# Mutating a minibinder against a copper amine oxidase-like domain

The target is the copper amine oxidase-like N-terminal domain-containing protein from Paenibacillus rigui.

Target sequence: MIGKVVDGVVDVTVNGNKLNSQAITIDGTSYLPVRDIGNVLGLKVDYDTATGVIVNTPSTDKQDKIKELGEKSREIFEERKKINDTIILPYEIDNGKPKDDDYYGAKKKIDEMTTELNDIYNKLQEISKQK

Starting binder: SIEEDLENVLEIIEYFRPVFGFSSSPVSILKSAVRREARRPGATFNSLMKTLFATMEIVLDEIERRRQ

Structure prediction before any mutation:
């Protein structure tokens, strides 16, 4: 680029939208306004002296799905802990309290919640394969 | 590859950070545990996630204990 003469300026259109910025032509090569193109396409454009121009695709759908599964996981952890602390633990620390239908029902629910957690990390594996 | 799987799980931990309200110390513990599992022969994405969830349960119990 150093020592080259600008030959001209041309309009840039992205998906039918004319950009406010124009491309410049130097020695027959057109240089595009990558930040403006990125803004129209919803991309993040950065610059680093060592690396140069950096364009990232924000994966908002993937991020939202992962956060949603995280929220479900947190709810399951909290509910499972509550069942353990309020129902299971008293049978384990109280003077040989006989295990009954309430105990076994709570154990079954904890197992179901553990299965639900396993399903969540299978879904996280699927999402991780995207893109 | 296990390297790609590890990178994906480390990314999941960062997305979980605001969801669980983790400070930097819990995140470091989770990442260390997952990195250790990734070095074991036969590690898979599934084993990394099992390690993550098991470690998260421990970390969440410790956080709750400190609030008391």
């Amino acid at each position: 680029m150093i020592g080259k003469v600008v030959d001209g300026v041309v309009d840039v259109t992205v998906n039918g939208n004319k950009l406010n910025s124009q491309a410049i032509t130097i020695d027959g090569t057109s240089y595009l306004p990558v930040r403006d193109i990125g803004n129209v396409l919803g991309l993040k454009v950065d610059y680093d002296t060592a690396t140069g121009v950096i364009v990232n695709t924000p994966s908002t759908d993937k991020q939202d799905k992962i956060k949603e599964l995280g929220e479900k996981s947190r709810e399951i952890f909290e509910e499972r802990k509550k069942i353990n602390d309020t129902i299971i633990l008293p049978y384990e620390i109280d003077n040989g309290k006989p295990k009954d239908d309430d105990y076994y029902g709570a154990k079954k629910k904890i197992d179901e919640m553990t299965t639900e957690l396993n399903d969540i990390y299978n879904k996280l594996q699927e999402i991780s394969k995207q893109k | 590859s296990i390297e790609e799987d590890l990178e994906n799980v480390l990314e999941i931990i960062e997305y979980f950070r605001p969801v669980f309200g983790f400070s930097s110390s819990p995140v470091s513990i989770l990442k260390s545990a997952v990195r250790r599992e990734a070095r074991r022969p036969g590690a898979t994405f599934n084993s990394l996630m099992k390690t993550l969830f098991a470690t998260m349960e421990i970390v969440l119990d410790e956080i709750e204990r400190r609030r008391q």

All structures and binding outcomes here are computer predictions, not measurements.

## Around the target's Leu124 and Ile66

What does glutamine in place of the binder's Phe45 do? Predicted binding is far weaker. The phenyl ring lies against the target's Leu124, Gln125 and Ser128, and without it the model cannot place the binder reliably. A flexible, polar side chain probably covers this patch poorly.

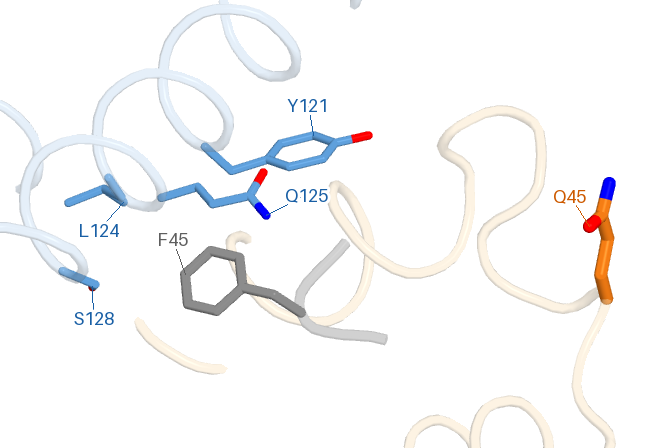
Glutamine in place of Phe45, overlaid on the parent pose near the target's Leu124, Gln125 and Ser128, with the old side chain gray, the new one orange and target residues blue. The close-ups each come from a single predicted structure, whose polar contacts are dashed; only those that persist from model to model count as bonds in the text.

How does the binder fare with serine in place of Asn8, tyrosine in place of Phe45 and glutamate in place of Asp61? This candidate scores far below the parent sequence, still the starting design. Its pose is uncertain. In the parent, Asn8 touches the target's Ser128 and Asp61 forms a salt bridge with the target's Lys81. Each mutation is chemically modest, and none can be singled out.

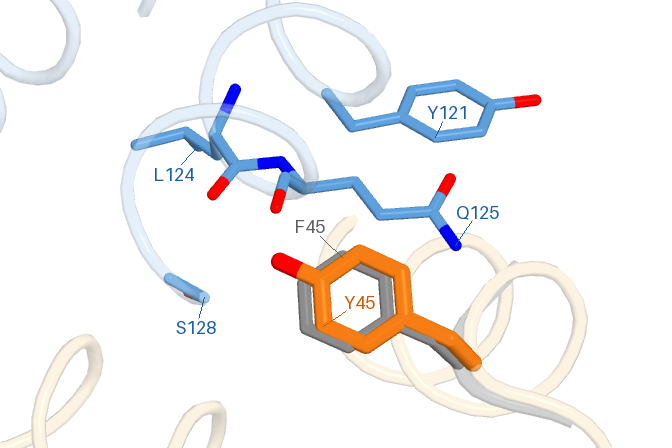
Tyrosine in place of Phe45, overlaid on the parent pose near the target's Leu124, Gln125 and Ser128.

What about valine in place of Phe16, asparagine in place of Val19 and serine in place of Phe45? The result is a large predicted loss, with no dependable pose. Besides the ring at 45, the binder gives up Phe16's cover of the target's Ile66 and Gly70, and puts a polar group where Val19 meets the target's Lys67, Gly70 and Glu71. The combined loss of nonpolar surface is a plausible cause.

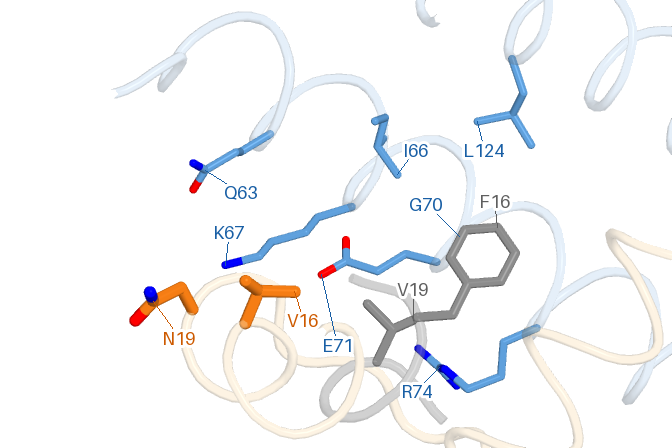
Valine in place of Phe16 and asparagine in place of Val19, overlaid on the parent pose near the target's Ile66, Lys67, Gly70 and Glu71.

What follows from glycine in place of the binder's Tyr15? The candidate ranks far lower and has no convincing placement. Tyrosine rests against the target's Gln63, Ile66 and Lys67 and hydrogen-bonds to Gln63. Glycine offers no side chain for this and may also loosen the binder's first helix.

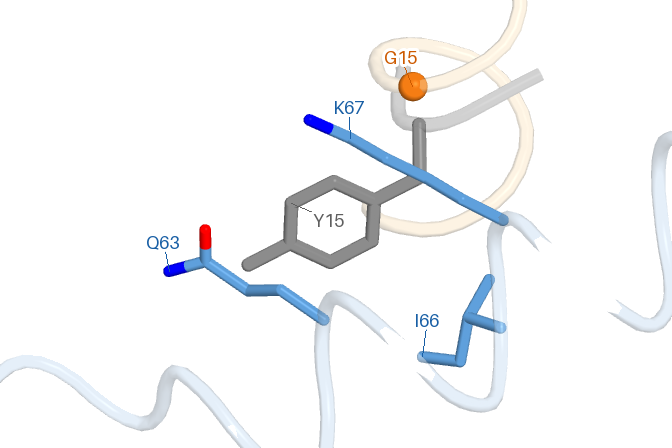
Glycine in place of Tyr15, overlaid on the parent pose near the target's Gln63, Ile66 and Lys67.

How does leucine in place of the binder's Phe16 compare? Predicted binding is much weaker. Leucine still reaches the target's Ile66 but not Gly70. Despite some new contacts elsewhere, the binder's Ile12 and Phe45 both leave the target's Leu124. A target glycine leaves a shallow hollow in its helix, which a broad ring may fill better.

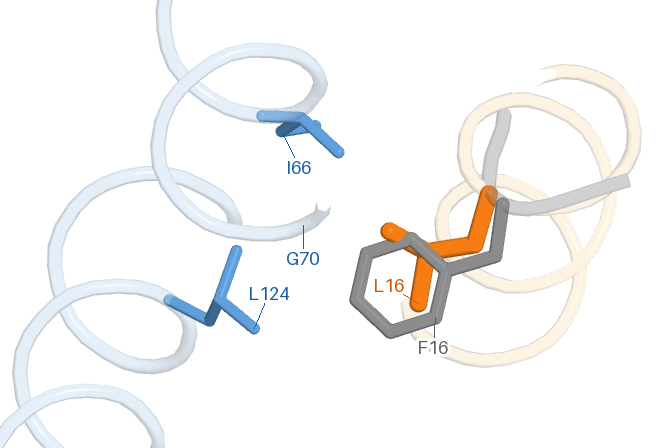
Leucine in place of Phe16, with the target's Ile66, Gly70 and Leu124.

What is the effect of isoleucine in place of the binder's Tyr15? It brings a predicted gain, and this candidate becomes the parent sequence. Isoleucine keeps contact with the target's Gln63, Ile66 and Lys67 without the hydrogen bond. Taken with the glycine result, this suggests that nonpolar bulk matters more here than the hydroxyl. The contacts do not explain the gain itself, since none are added.

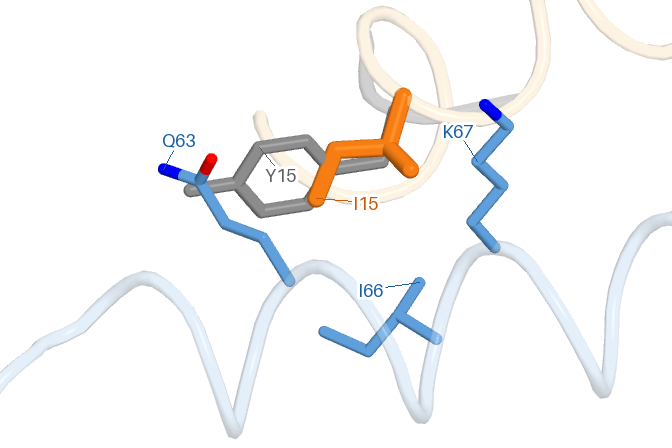
Isoleucine in place of Tyr15, with the target's Gln63, Ile66 and Lys67.

What happens with threonine in place of the binder's Phe16? It scores below the new parent. Threonine only grazes the target's Ile66 and Gly70, and the binder's Val19 shifts its contact from the target's Gly70 to Lys67. Like leucine, threonine seems too small to stand in for the ring.

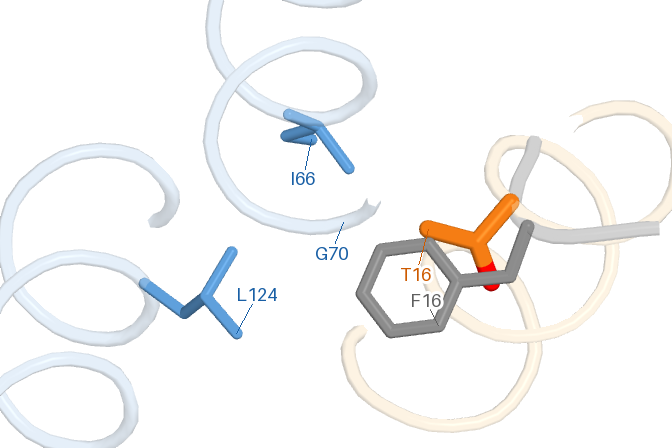
Threonine in place of Phe16, with the target's Ile66, Gly70 and Leu124.

## The face around the target's Phe77 and Tyr121

Where does a candidate land with glycine in place of Val19, tyrosine in place of Phe45 and proline in place of Met56? It ranks far below the parent, and its position on the target is unresolved. Glycine removes the side chain lying along the target's Gly70, Glu71 and Arg74. Proline replaces a contact with the target's Phe77 and probably distorts the binder's third helix. With these alongside, the tyrosine again cannot be judged separately.

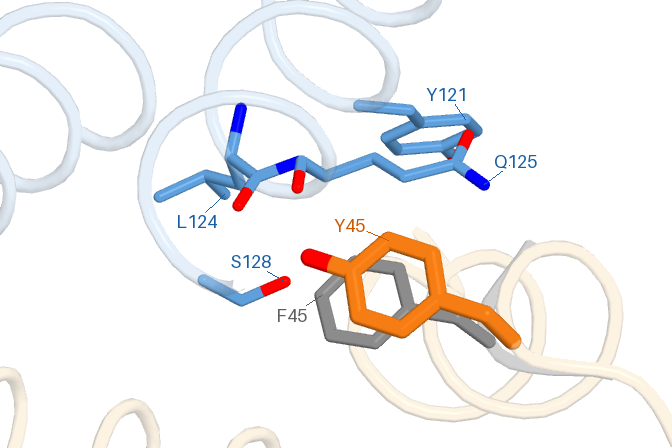
Tyrosine in place of Phe45, overlaid on the parent pose near the target's Tyr121, Leu124, Gln125 and Ser128.

What does tyrosine in place of the binder's Leu60 do? Predicted binding is stronger, and the mutation is carried forward. Leucine touches only the target's Phe77, whereas tyrosine also reaches Glu78 and Lys81. A ring with a polar tip plausibly suits this boundary between aromatic and charged residues. The binder's Arg67 also gains a salt bridge to the target's Glu78, though some packing is lost elsewhere.

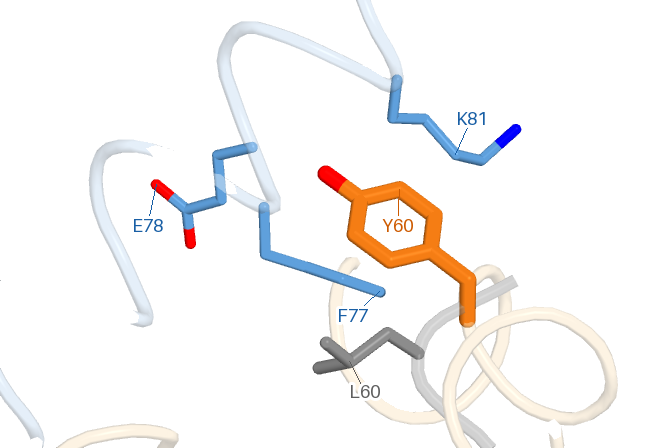
Tyrosine in place of Leu60, with the target's Phe77, Glu78 and Lys81.

What comes of histidine in place of Phe45, tryptophan in place of Phe53 and lysine in place of the binder's Arg67? The candidate ranks higher, and all three mutations enter the parent sequence. The pose shifts. His45 meets the target's Tyr121 rather than Leu124 and Gln125, and the binder's Val9 gains packing and a backbone hydrogen bond with that same tyrosine.

Phe53 touched the target's Ser73, Phe77, Leu117 and Tyr121. Tryptophan keeps Leu117 and hydrogen-bonds to the target's Asn118, a bond that phenylalanine has no ring NH to make. The binder's Lys67 has no lasting contact, so both the salt bridge to the target's Glu78 and a possible repulsion from its Arg74 disappear. This candidate alone cannot apportion the credit.

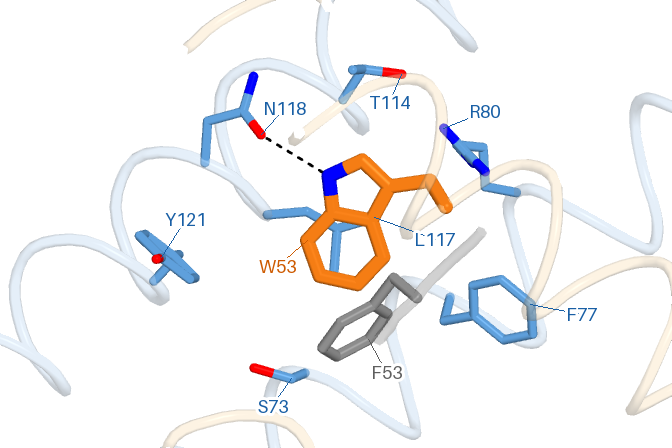
Tryptophan in place of Phe53, with the target's Phe77, Leu117, Asn118 and Tyr121.

## The binder's first helix and its neighbors

What about alanine in place of the binder's Glu11? There is a predicted loss. Glutamate only brushes the target's Ser128 and alanine makes no persistent contact, so local contacts do not explain it. The pose does move, drawing the binder's Val9 off the target's Tyr121 and bringing Ile12 onto the target's Ile66.

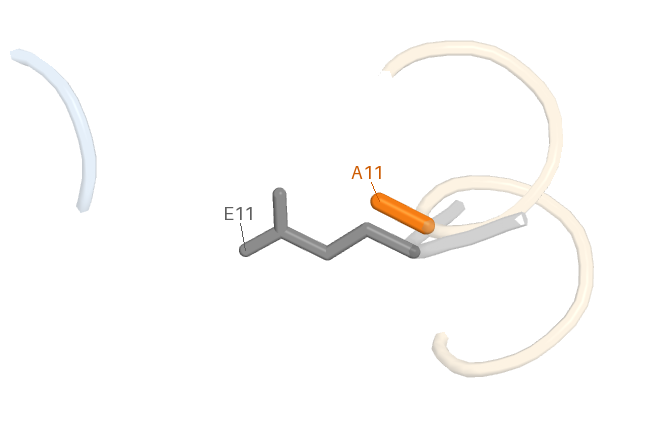
Alanine in place of Glu11, with the old binder overlaid on the new pose and no target residue near enough to draw.

How do aspartate in place of Glu11, alanine in place of Phe16 and threonine in place of Phe20 fare together? Predicted binding is far weaker, and no reliable pose emerges. In the current parent, Phe16 contacts the target's Ser73 and Leu124, while Phe20 contacts its Arg74 and Phe77. Removing both rings probably hollows out the interface, although the aspartate may contribute.

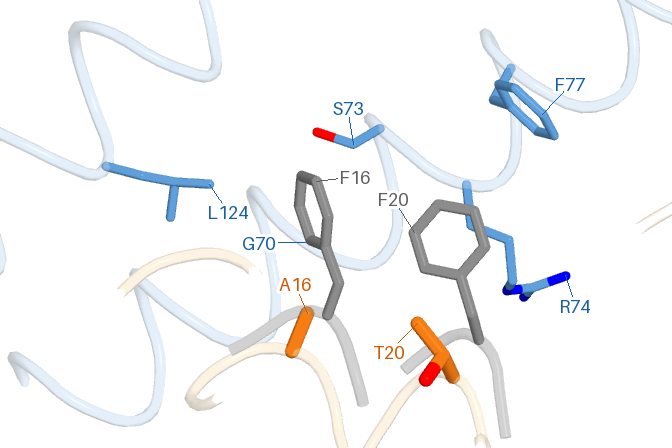
Alanine in place of Phe16 and threonine in place of Phe20, overlaid on the parent pose near the target's Ser73, Arg74, Phe77 and Leu124.

What results from serine in place of Asn8, lysine in place of Glu11 and phenylalanine in place of Trp53? This candidate scores below the parent. Serine hydrogen-bonds to the target's Ser128, where asparagine had touched Gln125, and lysine finds no stable partner. Phenylalanine moves to the target's Tyr121 and Leu124, giving up Leu117 and Asn118. The new hydrogen bonding apparently does not make up for the shifted pose, in which the binder's Val9 and Ile12 leave Tyr121.

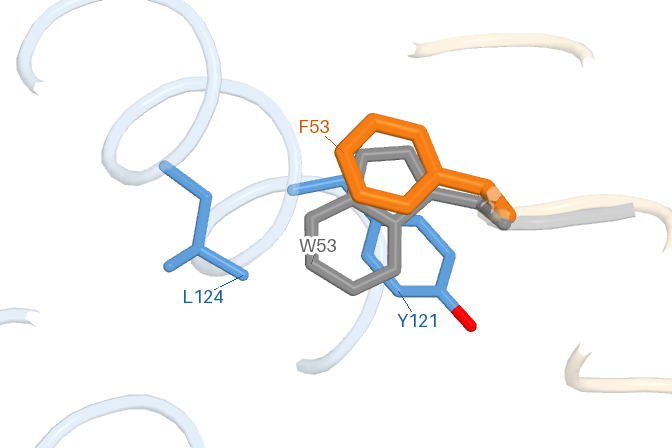
Phenylalanine in place of Trp53, with the old binder overlaid on the new pose near the target's Tyr121 and Leu124.

## The binder's third helix and its neighbors

What happens with methionine in place of Asp5, leucine in place of Ile12 and leucine in place of Glu57? The predicted loss is large. Methionine loses aspartate's faint contact with the target's Tyr121. Leu12 merely skims the target's Ile66 and Ser128, whereas isoleucine sat against Tyr121 and Leu124. Leu57 keeps the target's Phe77 but loses Lys81 and the salt bridge to Arg80. The pose shifts too, and the causes cannot be separated.

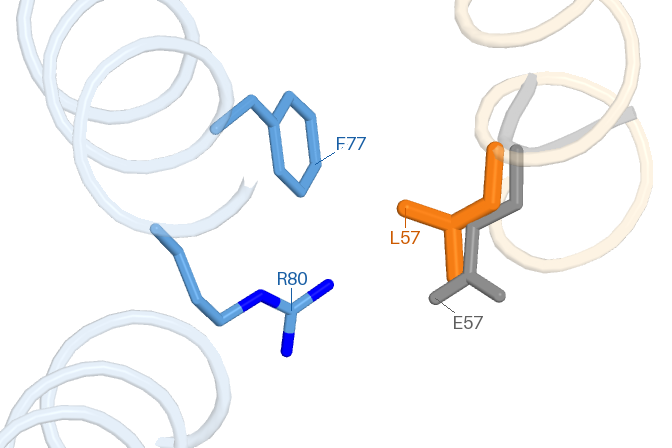
Leucine in place of Glu57, with the old binder overlaid on the new pose near the target's Phe77 and Arg80.

What does phenylalanine in place of the binder's Trp53 do by itself? It ranks far lower. The ring again trades the target's Leu117 and Asn118 for Tyr121 and Leu124, and the binder's Val9 loses its hold on Tyr121. This isolates tryptophan's importance in the current parent, and suggests that its size and hydrogen bond help set the pose. The milder loss with Ser8 and Lys11 present hints that one or both partly compensate.

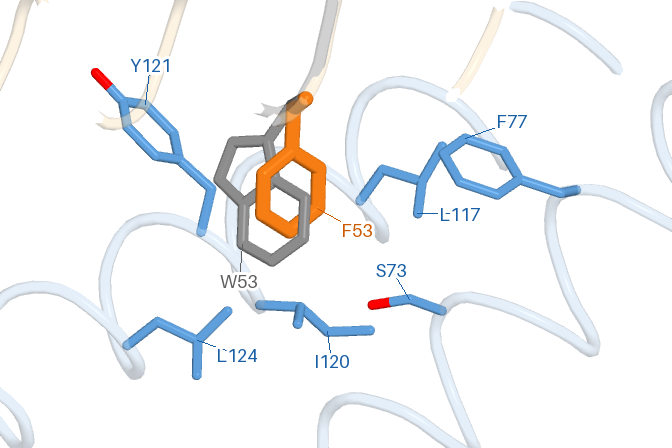
Phenylalanine in place of Trp53, with the old binder overlaid on the new pose near the target's Phe77, Leu117, Tyr121 and Leu124.

How does lysine in place of the binder's Glu57 compare? Predicted binding is weaker. Lysine still touches the target's Phe77, but the Arg80 salt bridge and Lys81 contact are gone, and the pose shifts. A positive charge is probably unwelcome beside those positively charged target residues.

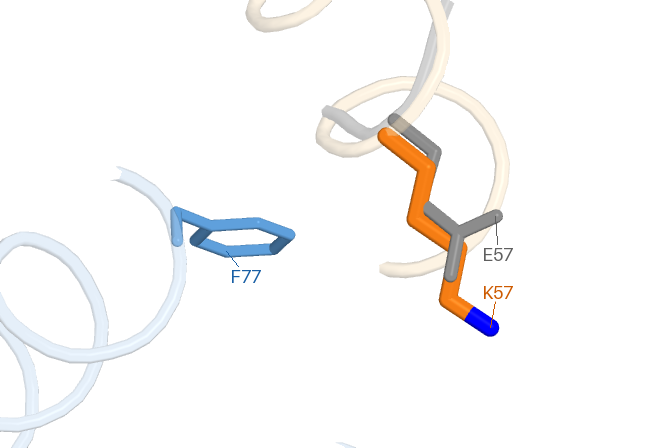
Lysine in place of Glu57, with the old binder overlaid on the new pose near the target's Phe77.

And asparagine in place of Glu57? It scores about level with the parent, which is retained. Asparagine also keeps the target's Phe77 while losing Arg80 and Lys81, yet the pose holds. The salt bridge therefore looks dispensable, and lysine's penalty more likely comes from its own charge or length.

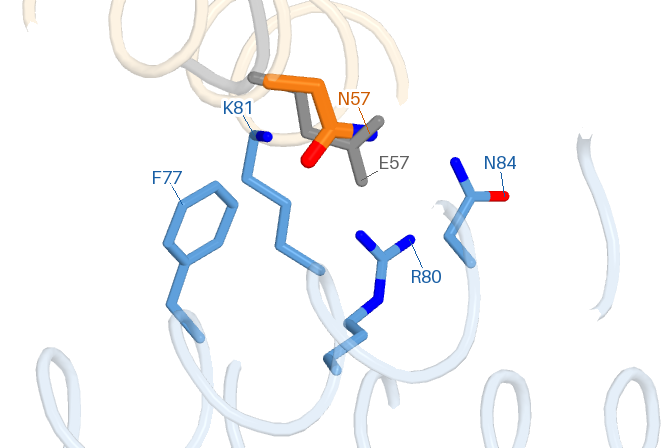
Asparagine in place of Glu57, with the target's Phe77, Arg80, Lys81 and Asn84.

What follows from histidine in place of Val19, glutamine in place of Phe20 and isoleucine in place of Met49? The candidate scores far below the parent and cannot be placed with confidence. Polar groups replace nonpolar ones along the target's Gly70, Glu71, Arg74 and Phe77, and a branched side chain replaces the flexible methionine against its Tyr121. Any of these could disturb the fit.

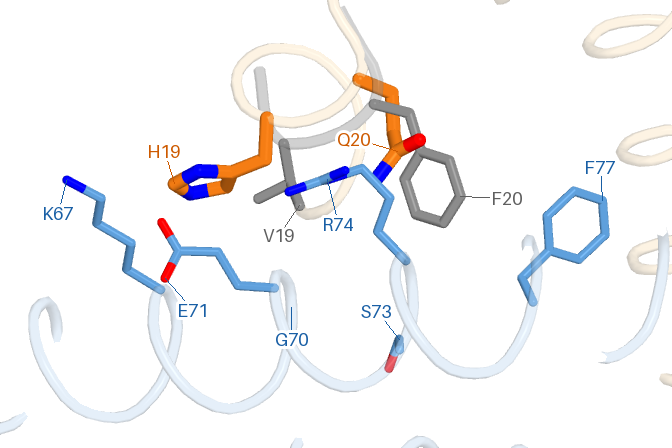
Histidine in place of Val19 and glutamine in place of Phe20, overlaid on the parent pose near the target's Gly70, Glu71, Arg74 and Phe77.

What about serine in place of Lys31, phenylalanine in place of Trp53 and leucine in place of Tyr60? Predicted binding is far weaker, in a different pose. Neither residue at 31 engages the target steadily. Phenylalanine again abandons the target's Leu117 and Asn118. Leucine keeps only the target's Phe77, losing Lys81 and Glu78, to which the parent's tyrosine now hydrogen-bonds. Since the mutation at 53 causes a large loss alone, the cost of the others is unclear.

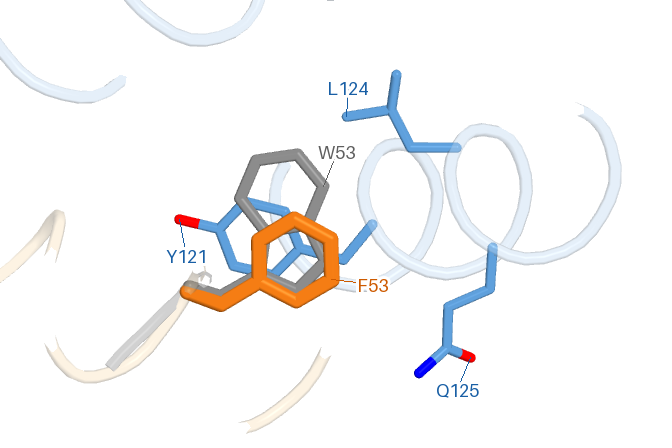
Phenylalanine in place of Trp53, with the old binder overlaid on the new pose near the target's Tyr121, Leu124 and Gln125.

## What the predictions favor

The best design carries Ile15, His45, Trp53, Tyr60 and Lys67. It ranks far higher than the starting binder, with a confidently predicted interface.

Final binder: SIEEDLENVLEIIEIFRPVFGFSSSPVSILKSAVRREARRPGATHNSLMKTLWATMEIVYDEIERRKQ

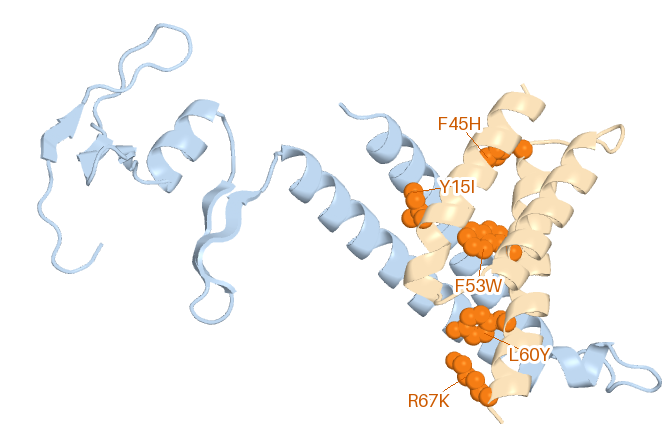
The final complex, with the target pale blue, the binder pale orange and side chains that differ from the start as orange spheres.

The predictions favor a largely nonpolar binder face with large rings at key positions. Tryptophan at 53 reaches the target's Leu117 and Asn118, tyrosine at 60 spans its Phe77, Glu78 and Lys81, and phenylalanine at 16 meets its Ser73 and Leu124. Isoleucine at 15 suits the target's Ile66.

The binder's Val9, Ile12, His45 and Met49 gather around the target's Tyr121, while Val19, Phe20 and Met56 cover the stretch from the target's Gly70 to Phe77. The evidence for these comes only from contacts and combined mutations. Position 57 accepts glutamate or neutral asparagine, and Glu11 is favored over alanine despite making little contact.

The predictions argue against smaller side chains at 16 or 53, glycine at 15, glutamine at 45, and lysine at 57 beside the target's Arg80 and Lys81.